# Minibinder replacements against a Thiomicrorhabdus diphosphokinase

The target is 2-amino-4-hydroxy-6-hydroxymethyldihydropteridine diphosphokinase from Thiomicrorhabdus.

Target sequence: MSVVESQVFLGLGSNLDNPKRQLERAIEALHSHPEISAVMSSSFYGSKPLGPQDQPDFVNAVLQVSTSLSPQALLKVTQNIEETLGRVKKRHWGERLIDVDILVYGSQVIDEDNLQIPHPQIPNRDFVLLPIQEISPNLSIPNLPNLEQMISALDETFVVALDAS

Starting binder sequence: SFSFKDAAEAAKTIKDLLEKYKGADKKGKKKLADELEDLLDYLNKNYRSSPIVRKAFQEALDYIMADQ

Predicted structure:
Amino acid sequence: MSVVESQVFLGLGSNLDNPKRQLERAIEALHSHPEISAVMSSSFYGSKPLGPQDQPDFVNAVLQVSTSLSPQALLKVTQNIEETLGRVKKRHWGERLIDVDILVYGSQVIDEDNLQIPHPQIPNRDFVLLPIQEISPNLSIPNLPNLEQMISALDETFVVALDAS
Amino acid sequence: SFSFKDAAEAAKTIKDLLEKYKGADKKGKKKLADELEDLLDYLNKNYRSSPIVRKAFQEALDYIMADQ
């Protein structure tokens, strides 16, 4: 029997200076990990931030990866990436650092103090749902409606897919 | 630190913070503006796409920026 690998969906987001490059750096770090294999990456999606409008838009993406890391071990990897890339200065009323969230980990349901899987905010986030629909439109997420139902329930779709250039 | 049931609760919290700000002295205003700034990070993660949250936050920010 080969080592058991799980299909995992990660949500990435940033509105730092040049947030697209920040996501690219996070993707490179994830794909460089010896126990993480790339499967699919969504387009980048942009949306306007709350607060001062002279700050960069948010850019979000979803990755599908395959990994033999346990959920808690994967959490440490994502936290290390956030910490390493997140030492960029913070402005007043301004940008946040990069976030790397574990959205879905195979069919597992985890509810621990430091880790909830599936991520509890999936149904409320167009910047998660639309990228997931792009790369895995038939994804079944434990204890949640199908993607089409969740997208239909949103009050408004605010994100826009960014052009590849 | 922050957790809201829904967008309506988040919007109400923003409006309540603004009302407290309006009634505060100079030291209290600084503290309440800082609190609203801390809330902004949570709102951008969880309610960025919500029209009622966007409206409530923009109204509070516009007031605070004009008052300073």

All structures and binding effects described here are computed predictions, not experimental measurements.

## N46L/R48Q/Q58L

N46L/R48Q/Q58L is predicted to diminish binding sharply relative to the starting binder, which remains the incumbent. Binder N46 hydrogen-bonds to target R125, which a leucine side chain cannot do. Binder R48, in the loop between helices 2 and 3, bonds to target S47 and N60, whereas binder Q58 only grazes target G51. The mutant cannot be placed reliably, but lost hydrogen bonds are a plausible cause.

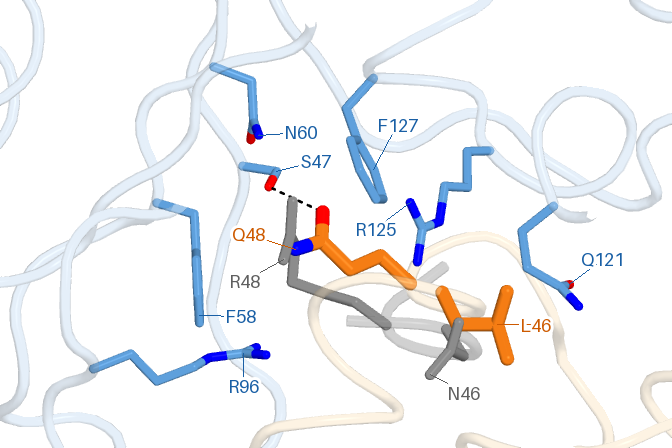
Binder R48Q and N46L near target S47, N60 and R125, with old side chains gray, new ones orange and target residues blue. These views use one predicted model apiece and draw its polar contacts as dashes; the discussion ignores those that don't recur across predictions.

## A33S/L40F/L61H

A33S/L40F/L61H gives a predicted loss and is discarded. In the incumbent, A33 brushes target W93, while L40 and L61 rest against it from helices 2 and 3. The mutant's position is uncertain. Phenylalanine may crowd the space beside target L50 and G51, and serine and histidine may be too polar for this patch.

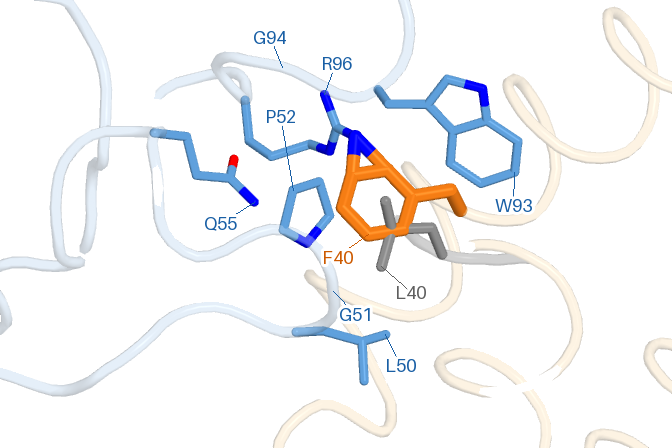
Binder L40F near target L50, G51 and W93.

## N44D/K45N/F57L

Binding is predicted to diminish with N44D/K45N/F57L, so the incumbent stays. Binder N44 hydrogen-bonds to the backbone of target L50, K45 pairs with target D99, and F57 lies against target G51 and W93. No dependable complex emerges, but aspartate lacks the amide's hydrogen-bond donor, asparagine cannot form the salt bridge, and leucine offers less surface.

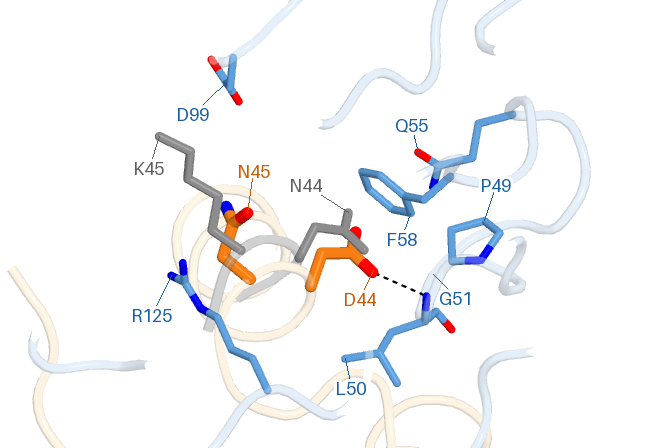
Binder N44D and K45N near target L50, D99 and R125.

## N44F/K45E

The N44F/K45E mutant shows a predicted loss and is set aside. Phenylalanine has no polar group for the backbone of target L50, and glutamate puts a negative charge where lysine paired with target D99. Either could be responsible, as the mutant has no well-defined binding mode.

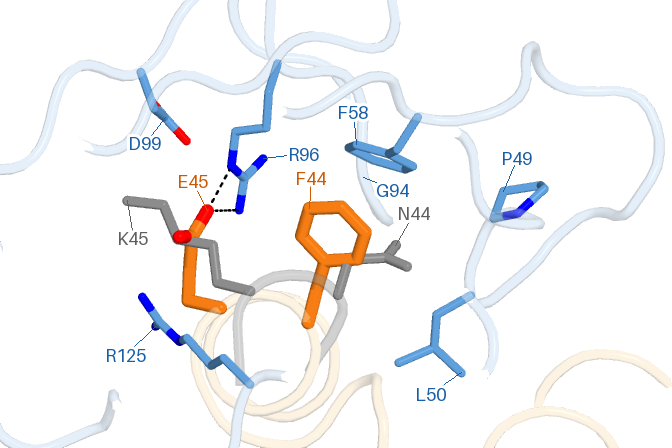
Binder K45E and N44F near target L50, F58 and D99.

## K45Q/N46D

K45Q/N46D is predicted to diminish binding and is not kept. These helix 2 replacements remove the charge that pairs with target D99 and add an acid where N46 meets target Q121 and R125. Aspartate might suit R125, but could be repelled by nearby target D99 and D101. The modelled arrangement is too uncertain to tell.

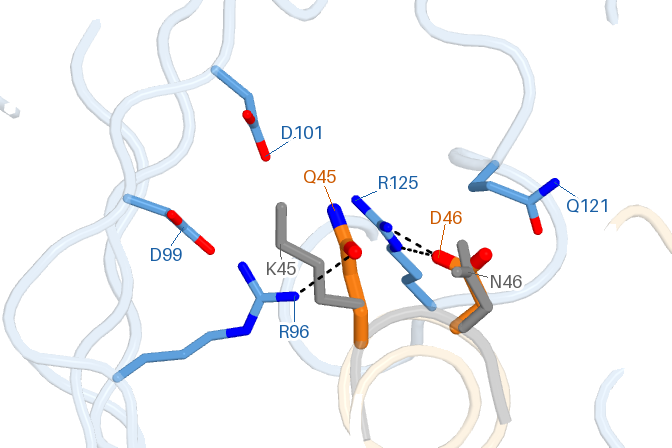
Binder K45Q and N46D near target D99, D101, Q121 and R125.

## S49P/P51A/F57L

A predicted loss follows S49P/P51A/F57L, leaving the incumbent in place. Binder S49 hydrogen-bonds to target D126 and touches target F158, P51 skims target E156, and F57 contacts target G51 and W93. The mutant does not dock convincingly. Proline removes the serine hydroxyl and may distort the loop, although F57L, now present in two unfavorable mutants, could also contribute.

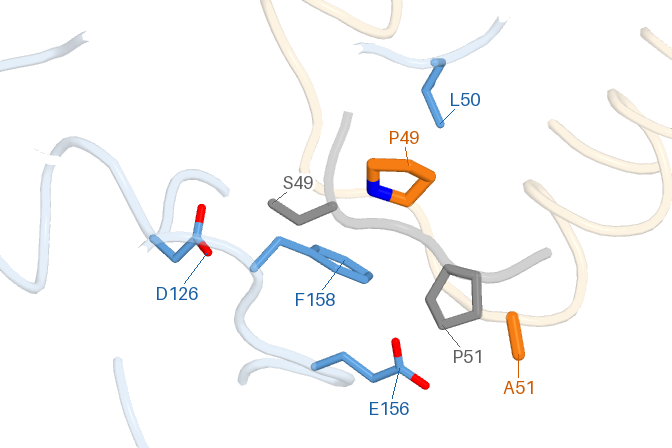
Binder S49P and P51A near target D126, E156 and F158.

## N44Q/K45R/L61F

N44Q/K45R/L61F is predicted to boost binding, and this mutant becomes the incumbent. The longer Q44 keeps the bond to the backbone of target L50 and additionally reaches target P49 and R96. R45 retains its backbone bond to target R125, but loses the D99 salt bridge and lies near the like charges of target R96 and R125.

Binder F61 meets target G51, P52 and W93, as leucine did. Binder Q58 gains a bond to the G51 backbone, while binder L40 and F57 lose touch with G51. Broader packing may outweigh the poorer charge pairing, but no replacement can be credited alone.

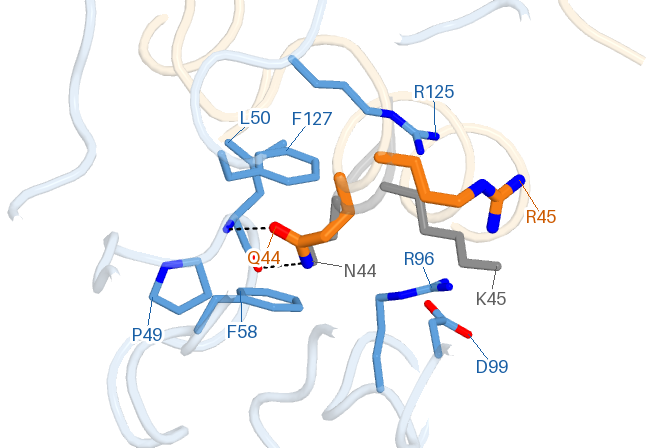
Binder K45R and N44Q near target P49, L50, R96, D99 and R125.

## L36M/L40N

With L36M/L40N the result is a predicted loss, and neither replacement is retained. Both new residues still touch target W93, but N40 gives up leucine's contact with target L50. Elsewhere, binder S49 leaves target F158 and binder R54 loses its bond to the backbone of target P49. A polar amide is probably a poor filler between L50 and W93, though M36 may share the cost.

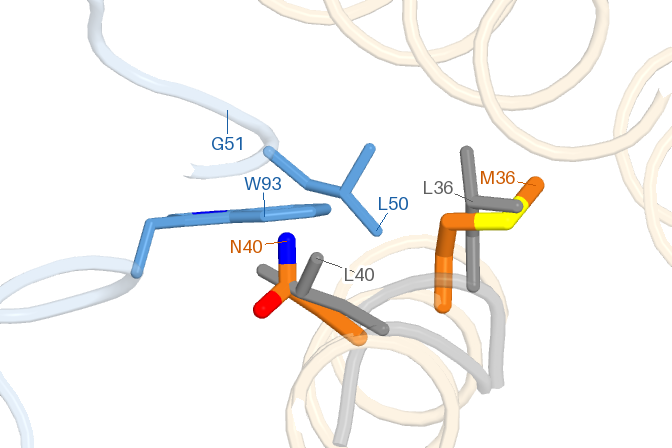
Binder L40N and L36M near target L50, G51 and W93.

## R45K/S50R/F61Y

R45K/S50R/F61Y leaves predicted binding essentially unchanged, so the incumbent stands. K45 recovers the salt bridge to target D99. Binder S50 only grazes target D155, whereas R50 leans on target L154, and Y61 keeps phenylalanine's partners. Binder R48 gains contact with target L50, while binder Q58 packs less against target G51. These shifts may be minor or may cancel.

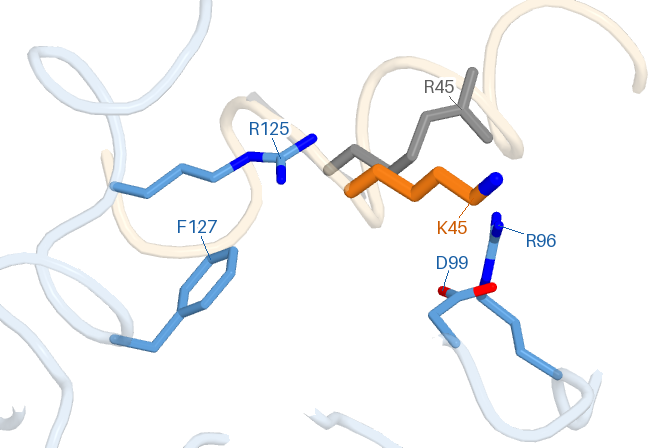
Binder R45K near target R96, D99 and R125.

## R54H/F61Y

R54H/F61Y is predicted to diminish binding and is dropped. In helix 3, H54 still lies against target L50 and F158 but lacks arginine's hydrogen bonds to the backbone of target K48 and P49. Y61 again contacts target G51, P52 and W93. The missing bonds are the visible cost, although the tyrosine hydroxyl could also matter.

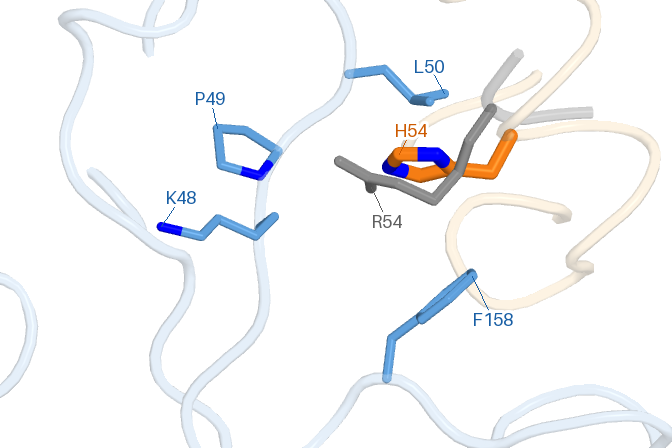
Binder R54H near target K48, P49, L50 and F158.

## S50R/R54H

S50R/R54H yields a predicted gain and becomes the incumbent. H54 again forgoes arginine's bonds to the target backbone, but R50 now forms a salt bridge with target D155 as well as touching target L154. Binder R48 adds contact with target L50, and binder S49 pairs backbone to backbone with target F158. These loop contacts may more than compensate. Both replacements have appeared in mutants without a gain, so context seems to matter.

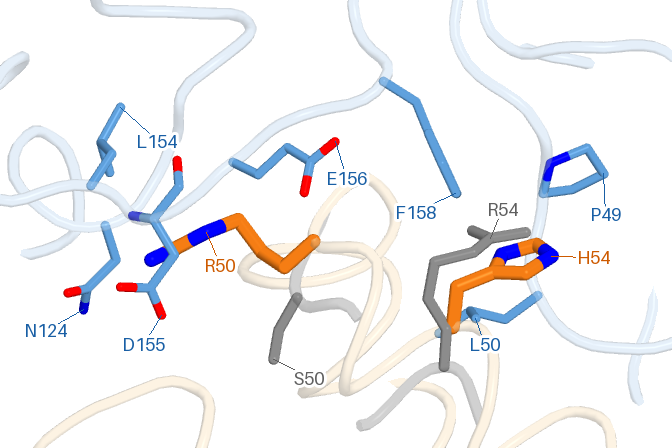
Binder R54H and S50R near target L50, L154, D155 and F158.

## R48F

R48F alone causes a large predicted loss, and arginine is kept. Binder R48 hydrogen-bonds to target S47 and N60 while lying against target L50, F58 and F127. Phenylalanine might match the nonpolar neighbors but cannot supply those bonds, and the mutant finds no credible placement. Together with the mutant containing R48Q, this suggests that the site needs both arginine's reach and its polar tip.

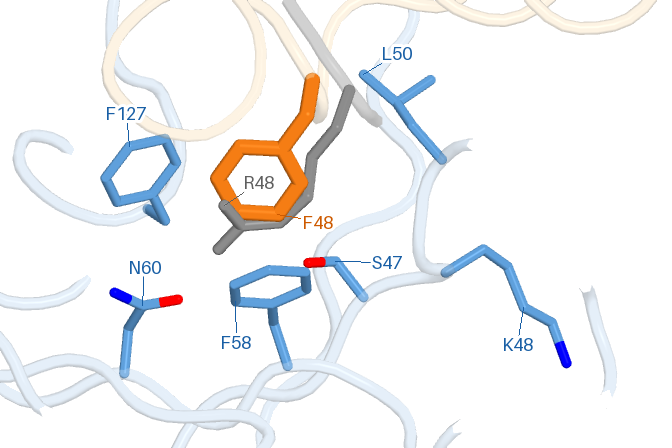
Binder R48F near target S47, L50, F58, N60 and F127.

## R45W/H54G/M65L

Binding is predicted to diminish greatly with R45W/H54G/M65L, which is discarded. In the current incumbent, R45 does pair with target D99, H54 covers target L50 and F158, and M65 touches target W93. The mutant's complex is unresolved. Tryptophan brings uncharged bulk to a charged site, and glycine removes packing and may weaken helix 3. Leucine's effect cannot be separated from theirs.

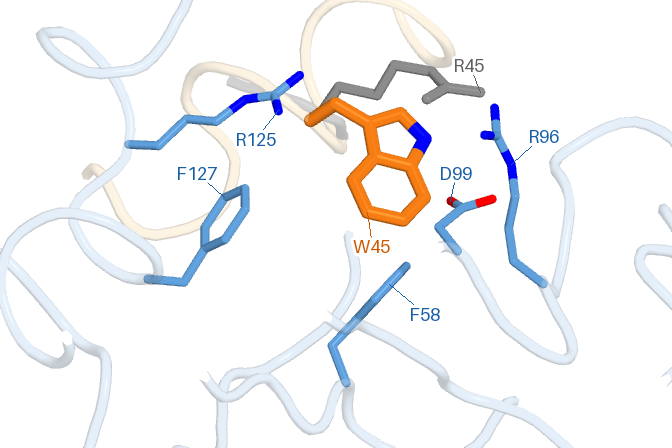
Binder R45W near target R96, D99 and R125.

## P51M

P51M is predicted to boost binding and is carried forward. At the start of helix 3, proline touches target E156, T157 and F158. Methionine keeps the E156 and F158 contacts and adds a main-chain hydrogen bond to E156, plausibly because it has the backbone NH that proline lacks. Binder Y47 and R50 also gain hydrogen bonds to target N124, while R50 leaves target L154. Alanine has that NH too, but its earlier pairing with S49P/F57L obscures its effect.

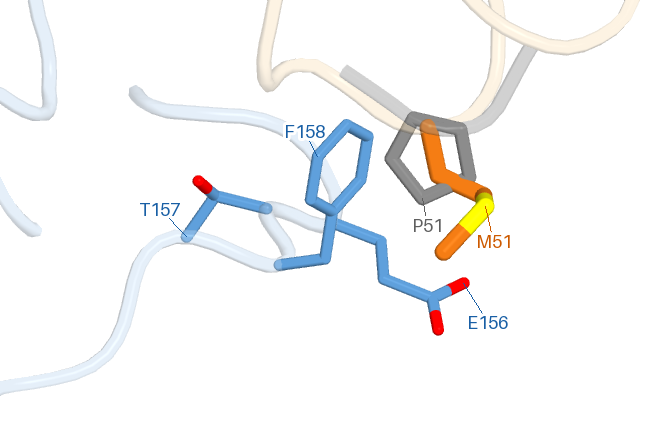
Binder P51M near target E156, T157 and F158.

## A33L/R45K/Y47F

A33L/R45K/Y47F brings a predicted gain and takes over as the incumbent. L33 rests on target W93, which alanine scarcely reached, although binder F57 loses that contact. K45 keeps the backbone bond to target R125 but not arginine's salt bridge to target D99. F47 stays against target N124 without tyrosine's hydrogen bond. Better coverage of W93 is a plausible explanation, but the replacements are not tested separately.

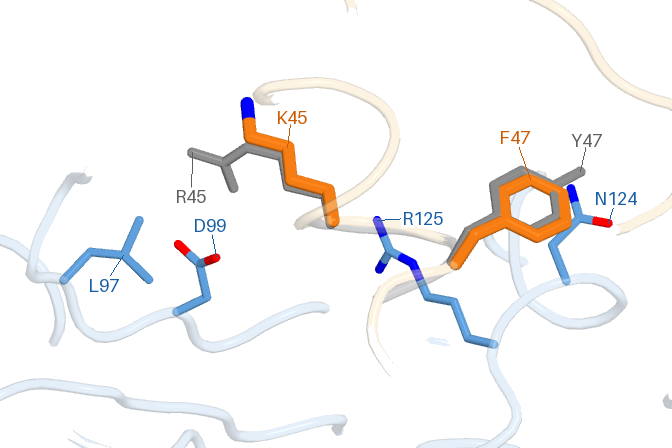
Binder R45K and Y47F near target D99, N124 and R125.

## E37I/F47L/M51K

For E37I/F47L/M51K the predicted loss is large, and the incumbent is retained. Binder E37 lies against target W93, F47 against target N124, and M51 against target E156 and F158. Isoleucine is less favorable in a helix, leucine is smaller than phenylalanine, and lysine brings charge near F158. With no trustworthy model of this complex, the contacts do not explain the size of the loss.

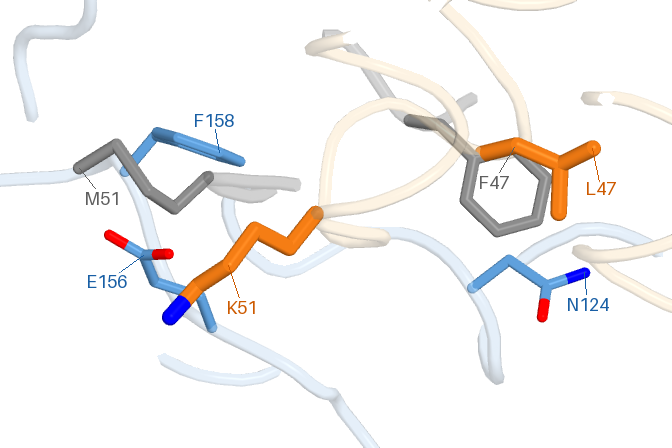
Binder M51K and F47L near target N124, E156 and F158.

## The resulting design

The best design carries A33L/N44Q/Y47F/S50R/P51M/R54H/L61F, with position 45 back to lysine. It shows a large predicted gain over the starting binder, and its interface is modelled with confidence.

Final binder sequence: SFSFKDAAEAAKTIKDLLEKYKGADKKGKKKLLDELEDLLDYLQKNFRSRMIVHKAFQEAFDYIMADQ

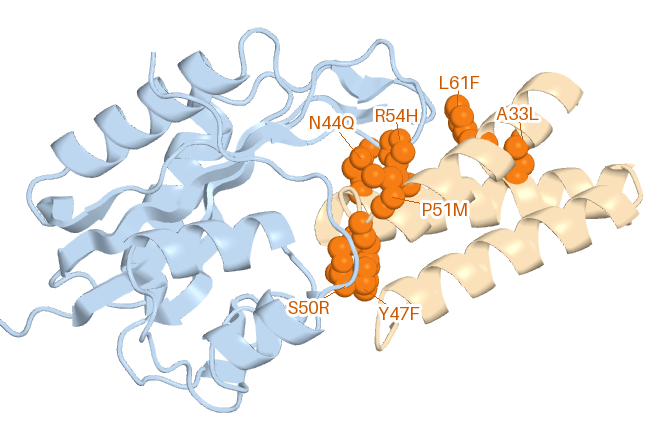
The final complex, with the target pale blue, the binder pale orange and side chains that differ from the start as orange spheres.

## What the target wants from a binder

The predictions favor largely nonpolar coverage of target W93 and the neighboring L50–P52 loop, provided by binder L33, L36, L40, F57, F61 and M65. An amide at binder position 44 bonds to the backbone of target L50, and binder Q58 to that of target G51. Binder position 45 appears to prefer lysine or arginine, even though the salt bridge to target D99 comes and goes, and N46 supplies a hydrogen bond to target R125.

In the binder's loop, the clearest preference is for R48, which bonds to target S47 and N60 and lies against target F58 and F127. The favored design also has S49 bonding to target D126, R50 pairing with target D155, and an aromatic residue at 47 against target N124. Methionine is favored over proline at binder position 51, where it bonds to the backbone of target E156. Histidine can serve at 54 alongside R50.

The predictions argue most directly against phenylalanine at binder position 48. They also disfavor mutants with a polar or bulkier residue at 40, no amide at 44 or 46, no positive charge at 45, proline at 49, glycine at 54 or leucine at 57, although each of these is seen only in combination with other replacements.